Mutating a nanobody against a ribonuclease P protein

The target is the ribonuclease P protein component of Bifidobacterium adolescentis.

Target sequence: MERLKSHRDFVAVLKRRRRVSREDIVVHYLMHDDVVTGDTATVQGRRVGLAVSKAVGNAVTRNAVKRRFRVLARKYESLLPESCDIVLRAKPSAARADFLSLEQQMASCFEAVKRKTASRQ

Starting nanobody, numbered sequentially along the chain: QVQLVESGGGMVQPGGSLRLSCAASGFKIEYYDMHWVRRAPGKGPEWVSTIYPEGGLDSYADSVEGRFTISRDNAKNTLYLQMNSLKPEDTALYYCAKTSLDYDEDEYDYWGQGTQVTVSS

Computed backbone of the complex, before any changes:
């Protein structure tokens, strides 16, 4: 799974206004097939960006949340559609969530993204 | 209790500028997606702009990009929309709106009463 690297790519996902939410996690998504033109229309595979605001905590806390999210996103990436961009957002409560709970939520979010986008094929 | 109060609307000539404000109470705007939505005469709601808790991820409808700027002052708990280079097509009732990160889809929990913007020569 590759990283979203540019502000433009983040904004493209967020402008789609599609998301799945659980207790501590929000997943925004953009299917590459839904993009008519531009570089995103030609991208293959899955890309992920992280969004962890200062409301989550200080830099140490935010980096810990990002690390947990990257591990879990990589572990469950096969539950996502094969060609999509996602933005993983941490709710402030993510700083206090246990790892098993975040794991269950991540898997549930990715399955829901696949389910919601299957009806668009 | 949650309240959103918009102000700053008025009549302006094409090419003019206005700054809308949305005073929020009952919640901290820094933790939520905050939106500007407008309703032109005889039309349904049109999404204008969104600002995210993460910051730096502001997004805009194509019709206003480059002319409008969303911002907020977390200390004053107030959302802003700076509107430049106004056109007659921007004439509408402008609302600020809040969504919760707990929803699976972008839905607006609460709306203000709206502030009227009229652009005419």
């Amino acid at each position: 799974m590759e990283r979203l690297k540019s502000h433009r790519d983040f904004v493209a996902v967020l402008k789609r206004r599609r998301r799945v939410s659980r207790e501590d996690i929000v997943v925004h998504y953009l299917m590459h097939d839904d993009v008519v033109t531009g570089d995103t229309a030609t991208v293959q595979g899955r890309r992920v960006g992280l969004a962890v605001s200062k409301a989550v905590g200080n830099a140490v806390t935010r980096n810990a949340v990002k690390r947990r999210f990257r591990v879990l996103a990589r572990k469950y990436e096969s539950l996502l559609p094969e060609s999509c961009d996602i933005v993983l957002r941490a709710k402030p409560s993510a700083a206090r969530a246990d790892f098993l709970s975040l794991e269950q939520q991540m898997a549930s979010c990715f399955e829901a993204v696949k389910r919601k986008t299957a009806s668009r094929q | 209790q949650v309240q959103l109060v918009e102000s700053g609307g008025g009549m302006v000539q094409p090419g003019g500028s206005l700054r809308l404000s949305c005073a929020a109470s009952g919640f901290k705007i820094e933790y939520y997606d905050m939106h500007w939505v407008r309703r032109a005469p005889g039309k349904g709601p049109e999404w204008v702009s969104t600002i995210y808790p993460e910051g730096g991820l502001d997004s805009y409808a194509d019709s206003v990009e480059g002319r409008f700027t969303i911002s907020r002052d977390n200390a004053k708990n107030t959302l802003y929309l700076q509107m430049n280079s106004l056109k007659p097509e921007d004439t509408a009732l402008y609302y600020c709106a809040k969504t919760s990160l707990d929803y699976d889809e972008d839905e607006y929990d609460y709306w203000g009463q709206g502030t009227q913007v009229t652009v005419s020569s």

All structures and mutation effects here come from computational prediction, not measurement.

1. The first design changes binder glutamate 105 to arginine in CDR3, and the predicted consequence for complex formation is a loss. Glu105 forms salt bridges with target Arg18 and Lys116, whereas the arginine variant cannot be placed reliably on the target. A positive side chain probably suits these basic neighbours poorly. The starting sequence remains the working design.

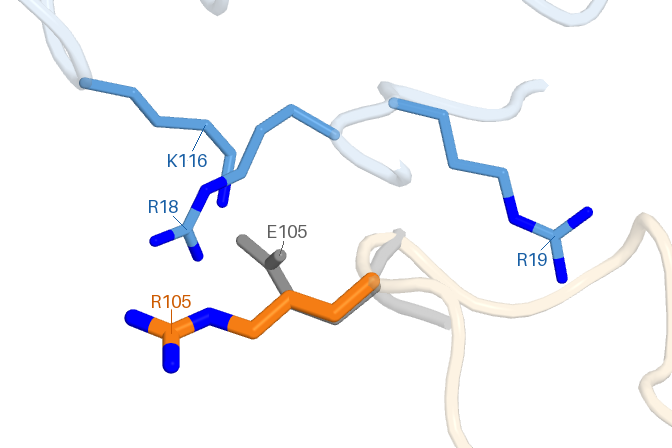
Glutamate 105 to arginine, with the old side chain gray, the new one orange, and target Arg18, Arg19 and Lys116 blue. These views use one predicted model apiece and draw its polar contacts as dashes; the text counts only contacts that most of the models share.

2. The leucine 101 to glycine variant, also in CDR3, is expected to bind far more strongly and becomes the working design. Leu101 rests against target Val26 and Lys91, with backbone hydrogen bonds to Ser21 and Lys91; the glycine backbone bonds to target Arg19 instead. Binder Asp102 leaves target Lys91 for Val20, Ser21 and Arg22, while binder Tyr103 and Asp104 lose hydrogen bonds. Glycine's backbone freedom may let the loop settle into a better overall fit.

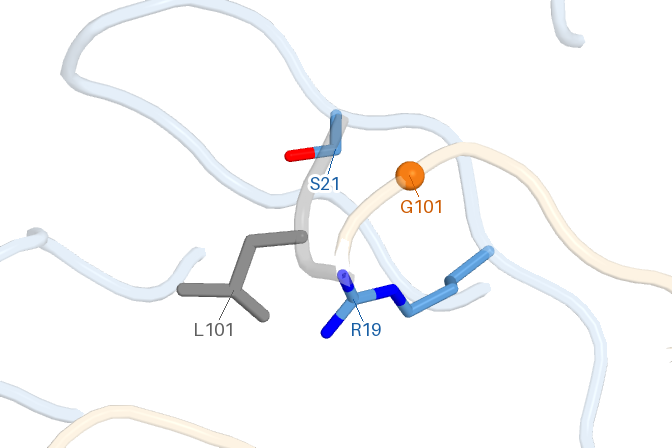
Leucine 101 to glycine near target Arg19 and Ser21, with the old binder laid onto the new pose.

3. With proline 53 to serine in CDR2, the binder's modelled grip is far looser. Pro53 only grazes the target's Ser53 and Arg89, so direct contacts do little to explain why the variant has no dependable binding arrangement. The proline ring may hold CDR2 in a useful shape.

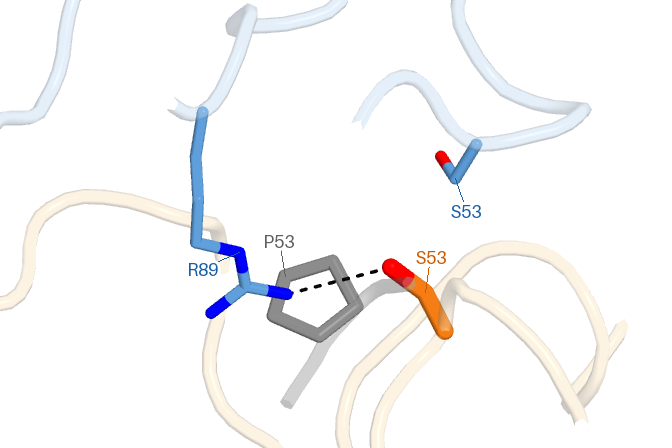
Binder proline 53 to serine, with the target's Ser53 and Arg89.

4. Changing threonine 99 to aspartate in CDR3 makes for a better predicted binder, and the mutation is kept. Thr99 hardly reaches target Arg19, but Asp99 forms a salt bridge with it, the likely source of the gain. The loop adjusts too: the binder's Gly101 backbone switches from target Arg19 to Ser21 and Lys91, binder Tyr103 regains its backbone bond to Arg19, and binder Asp102 lets go of target Val20 and Ser21.

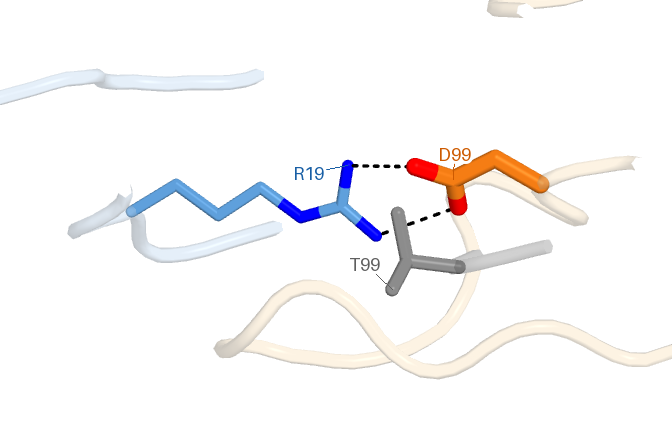
Threonine 99 to aspartate, with target Arg19.

5. For aspartate 106 to tyrosine in CDR3, the computed effect on binding is a gain, and it joins the working design. Asp106 makes salt bridges with target Arg17 and Arg19, and Tyr106 packs against the same residues. Aromatic rings can lie favorably along arginine side chains. Here that seems to outweigh losing the charge pairing, along with the bonds from binder Asp104 to target Arg19 and from binder Glu105 to target Lys116.

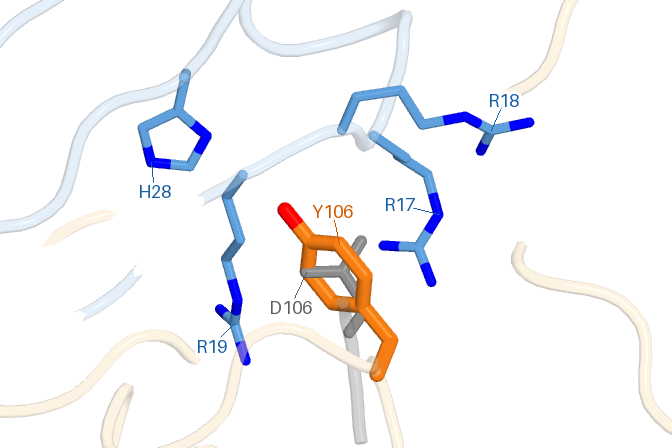
Aspartate 106 to tyrosine, with target Arg17, Arg18, Arg19 and His28.

6. The tyrosine 108 to glutamine variant is predicted to bind far more weakly than the working design. In CDR3, Tyr108 hydrogen bonds to target Arg17; with glutamine, no trustworthy complex emerges. Glutamine can also hydrogen bond, so the ring's reach or its support of the loop may be what matters.

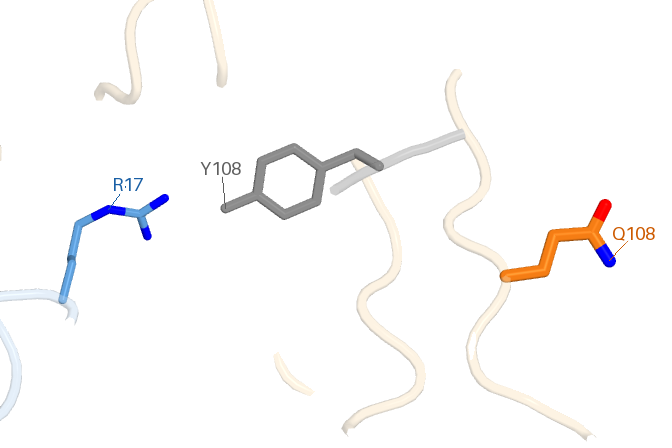
Tyrosine 108 to glutamine near target Arg17, with the variant laid onto the earlier design's pose.

7. Mutating aspartate 99 to arginine leaves the predicted grip far looser. Arg99 still lies against target Arg19, but like charges now meet where there was a salt bridge. Binder Gly101 and Tyr103 also lose their backbone bonds to the target, suggesting that repulsion disturbs the neighbouring stretch of CDR3.

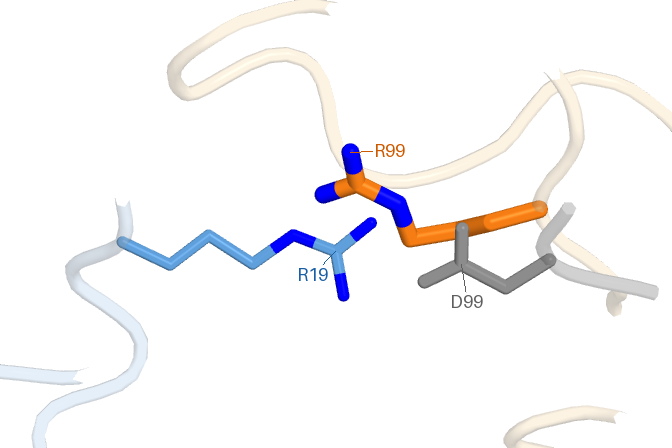
Aspartate 99 to arginine, with target Arg19.

8. In CDR2, glutamate 54 to tyrosine is expected to make a worse binder. Both side chains sit against target Ala51, Val52, Ser53 and Arg89, but tyrosine offers Arg89 a hydrogen bond in place of a salt bridge. Among other shifts, binder Tyr52 loses contact with target Arg89 and binder Leu57 with target Leu14. The negative charge appears to supply something that packing cannot.

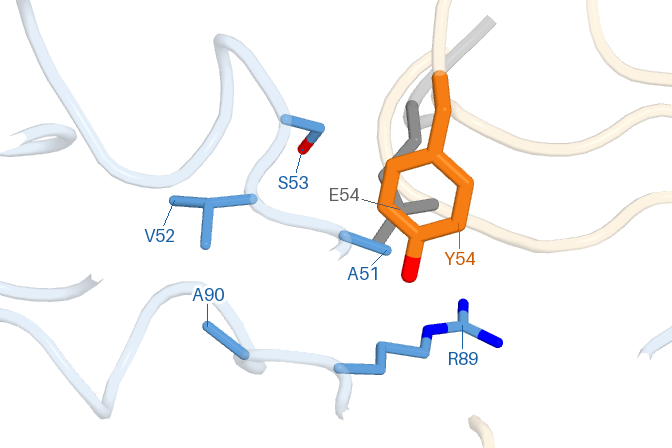
Glutamate 54 to tyrosine, with target Ala51, Val52, Ser53 and Arg89.

9. Next is tyrosine 31 to valine in CDR1, with essentially no predicted difference in complex formation. Either residue packs against target Ala55, so a small hydrophobic side chain seems sufficient for this contact. The working design keeps Tyr31.

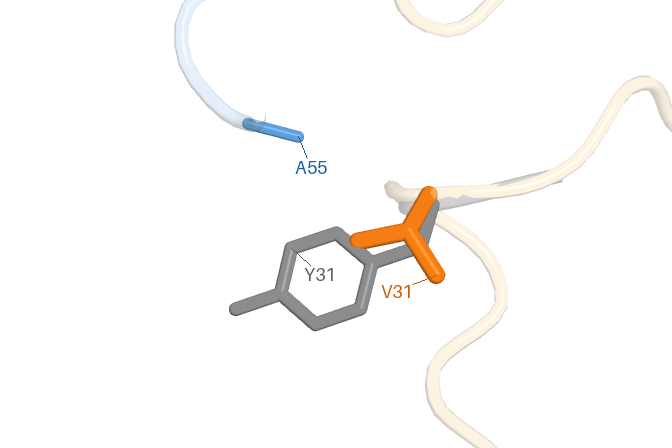
Tyrosine 31 to valine, with target Ala55.

10. The leucine 57 to serine variant shows far weaker computed binding. From CDR2, Leu57 nestles against target Phe10 and Leu14, whereas serine only brushes His7 and Val11. Packing is also lost between binder Trp47 and target Lys15, and between binder Glu54 and target Val52. Serine is probably too small and polar to cover this hydrophobic patch.

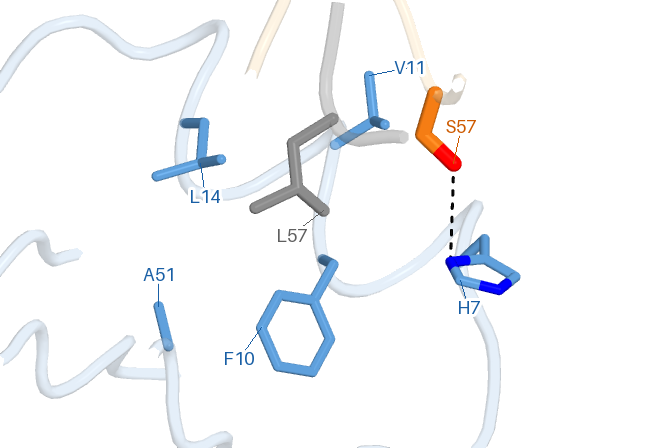
Leucine 57 to serine, with target His7, Phe10, Val11 and Leu14.

11. With aspartate 99 to glutamine, the modelled hold on the target is looser. Gln99 touches target Arg19 but cannot form a salt bridge. Binder Asp102 loses its bridge to target Lys91 and binder Tyr103 its backbone bond to Arg19, although binder Tyr106 gains a hydrogen bond to target His28. Polarity alone seems a poor substitute for negative charge here.

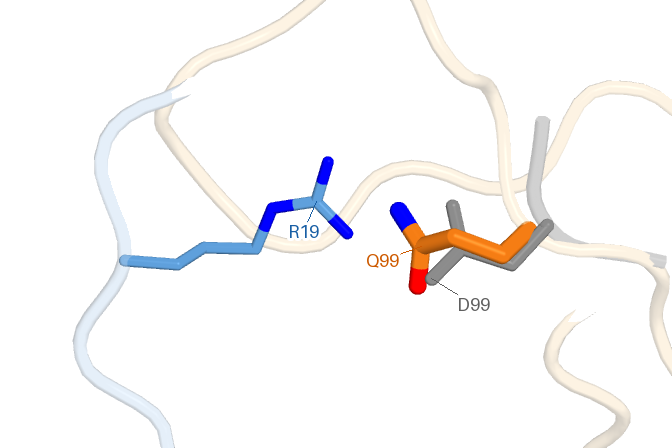
Aspartate 99 to glutamine, with target Arg19.

12. Changing aspartate 33 to tyrosine in CDR1 makes for a worse predicted binder. The salt bridge to target Arg89 gives way to hydrogen bonds and packing with His28 and Arg89. Elsewhere, binder Tyr52 gains a bond to the target's Leu14 backbone, but binder Trp47, Glu54 and Gly101 lose contacts. The new interactions apparently do not repay the lost charge and the cost of fitting a ring.

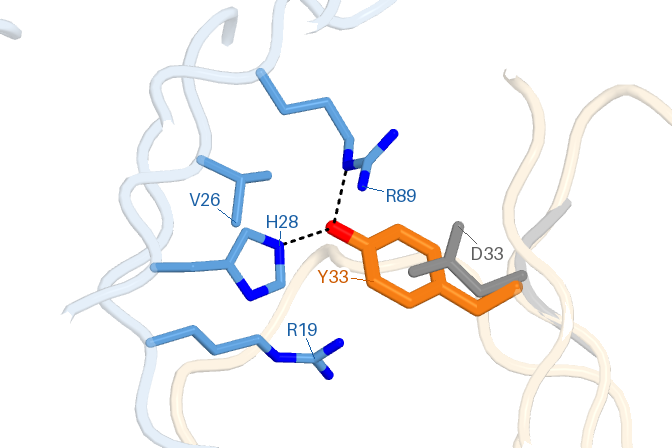
Aspartate 33 to tyrosine, with target Arg19, Val26, His28 and Arg89.

13. For tyrosine 106 to phenylalanine, the predicted consequence for binding is little or no change. Phe106 lies against target Arg17 and Arg19 just as tyrosine does, which suggests that the ring does the work and the hydroxyl is dispensable. Tyr106 stays in the working design.

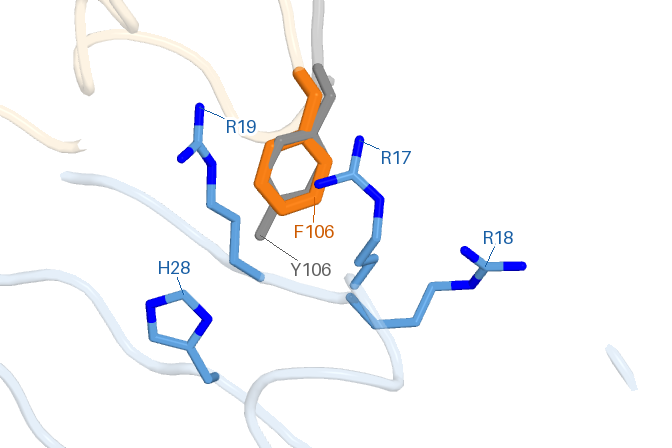
Tyrosine 106 to phenylalanine, with target Arg17, Arg18, Arg19 and His28.

14. The glutamate 105 to aspartate variant is expected to bind about on par with the working design. By now Glu105 has lost its original salt bridges and only skims target Arg19; Asp105 bonds to that residue through its own backbone. With the charge preserved, side chain length seems to matter little. Glu105 is retained.

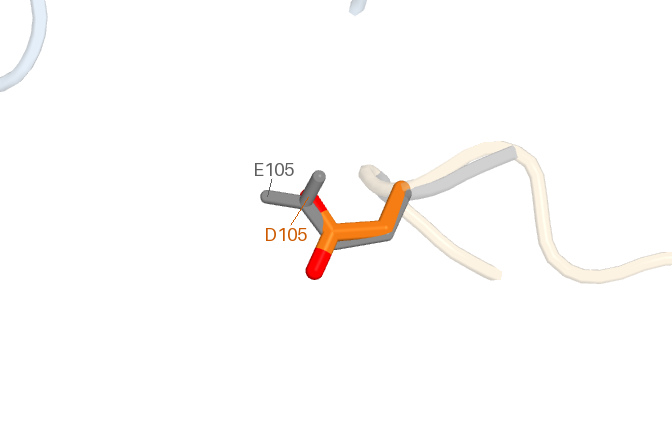
Glutamate 105 to aspartate, with no target residue close enough to be drawn.

15. After tyrosine 52 to glutamate in CDR2, the computed grip is far looser. Tyr52 packs against target Leu14 and Arg89. Glutamate adds a salt bridge to Arg89 but gives up Leu14, while binder Tyr31 comes away from target Ala55 and binder Glu54 from target Ala51 and Val52. The ring's packing is probably worth more than another acid at an arginine already paired with binder Asp33 and Glu54.

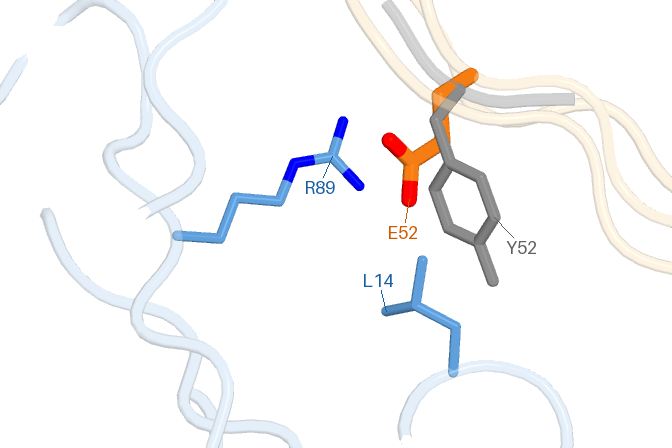
Tyrosine 52 to glutamate, with target Leu14 and Arg89.

16. Also in CDR2, serine 59 to glutamine is predicted to give a worse binder. Ser59 sits against target Lys15. Glutamine keeps that contact, reaches target Leu14 and hydrogen bonds to the Lys15 backbone, but the binder's framework Trp47 no longer packs against Lys15. The longer side chain may crowd this spot, though the contacts do not clearly explain the loss.

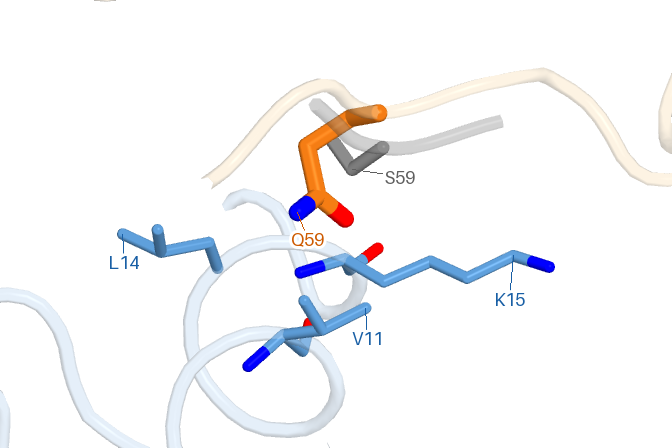
Serine 59 to glutamine, with target Val11, Leu14 and Lys15.

17. With aspartate 99 to tryptophan, the predicted effect on complex formation is a large loss. The acid that pairs with target Arg19 is gone, and the variant's placement is too uncertain to read new contacts from it. Lost charge and added bulk may both contribute.

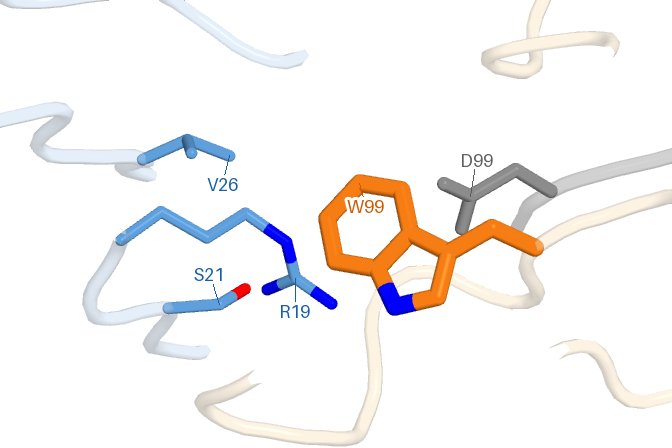
Aspartate 99 to tryptophan, with target Arg19, Ser21 and Val26.

The best design overall carries leucine 101 to glycine, threonine 99 to aspartate and aspartate 106 to tyrosine. It is predicted to bind far better than the starting nanobody, and its interface is modelled with confidence.

Final sequence: QVQLVESGGGMVQPGGSLRLSCAASGFKIEYYDMHWVRRAPGKGPEWVSTIYPEGGLDSYADSVEGRFTISRDNAKNTLYLQMNSLKPEDTALYYCAKDSGDYDEYEYDYWGQGTQVTVSS

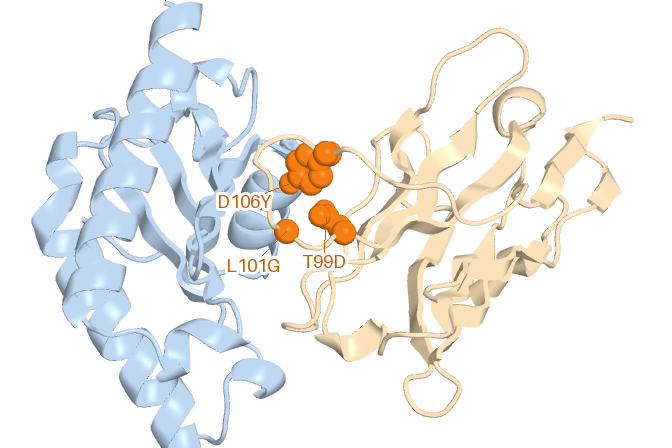
The whole final complex, with the target pale blue, the binder pale orange and the side chains that differ from the start as orange spheres.

Against this strongly basic site, the predictions favor acids at particular binder positions: Asp99 facing target Arg19, and Asp33 and Glu54 facing target Arg89. They also favor packing from binder Leu57 against target Phe10 and Leu14, from binder Tyr52 against target Leu14 and Arg89, and from tyrosine or phenylalanine at binder position 106 against target Arg17 and Arg19. Binder Gly101 and Pro53 are preferred, probably for loop shape, as is Tyr108 with its hydrogen bond to target Arg17. Valine at 31 and aspartate at 105 are tolerated.

On the binder, the predictions argue against arginine at 99 or 105, neutral replacements for the acids at 33, 54 and 99, a small polar residue at 57, and lengthening Ser59 to glutamine. They also caution against meeting every target arginine with an acid: at positions 52 and 106, an aromatic ring fares better than a salt bridge.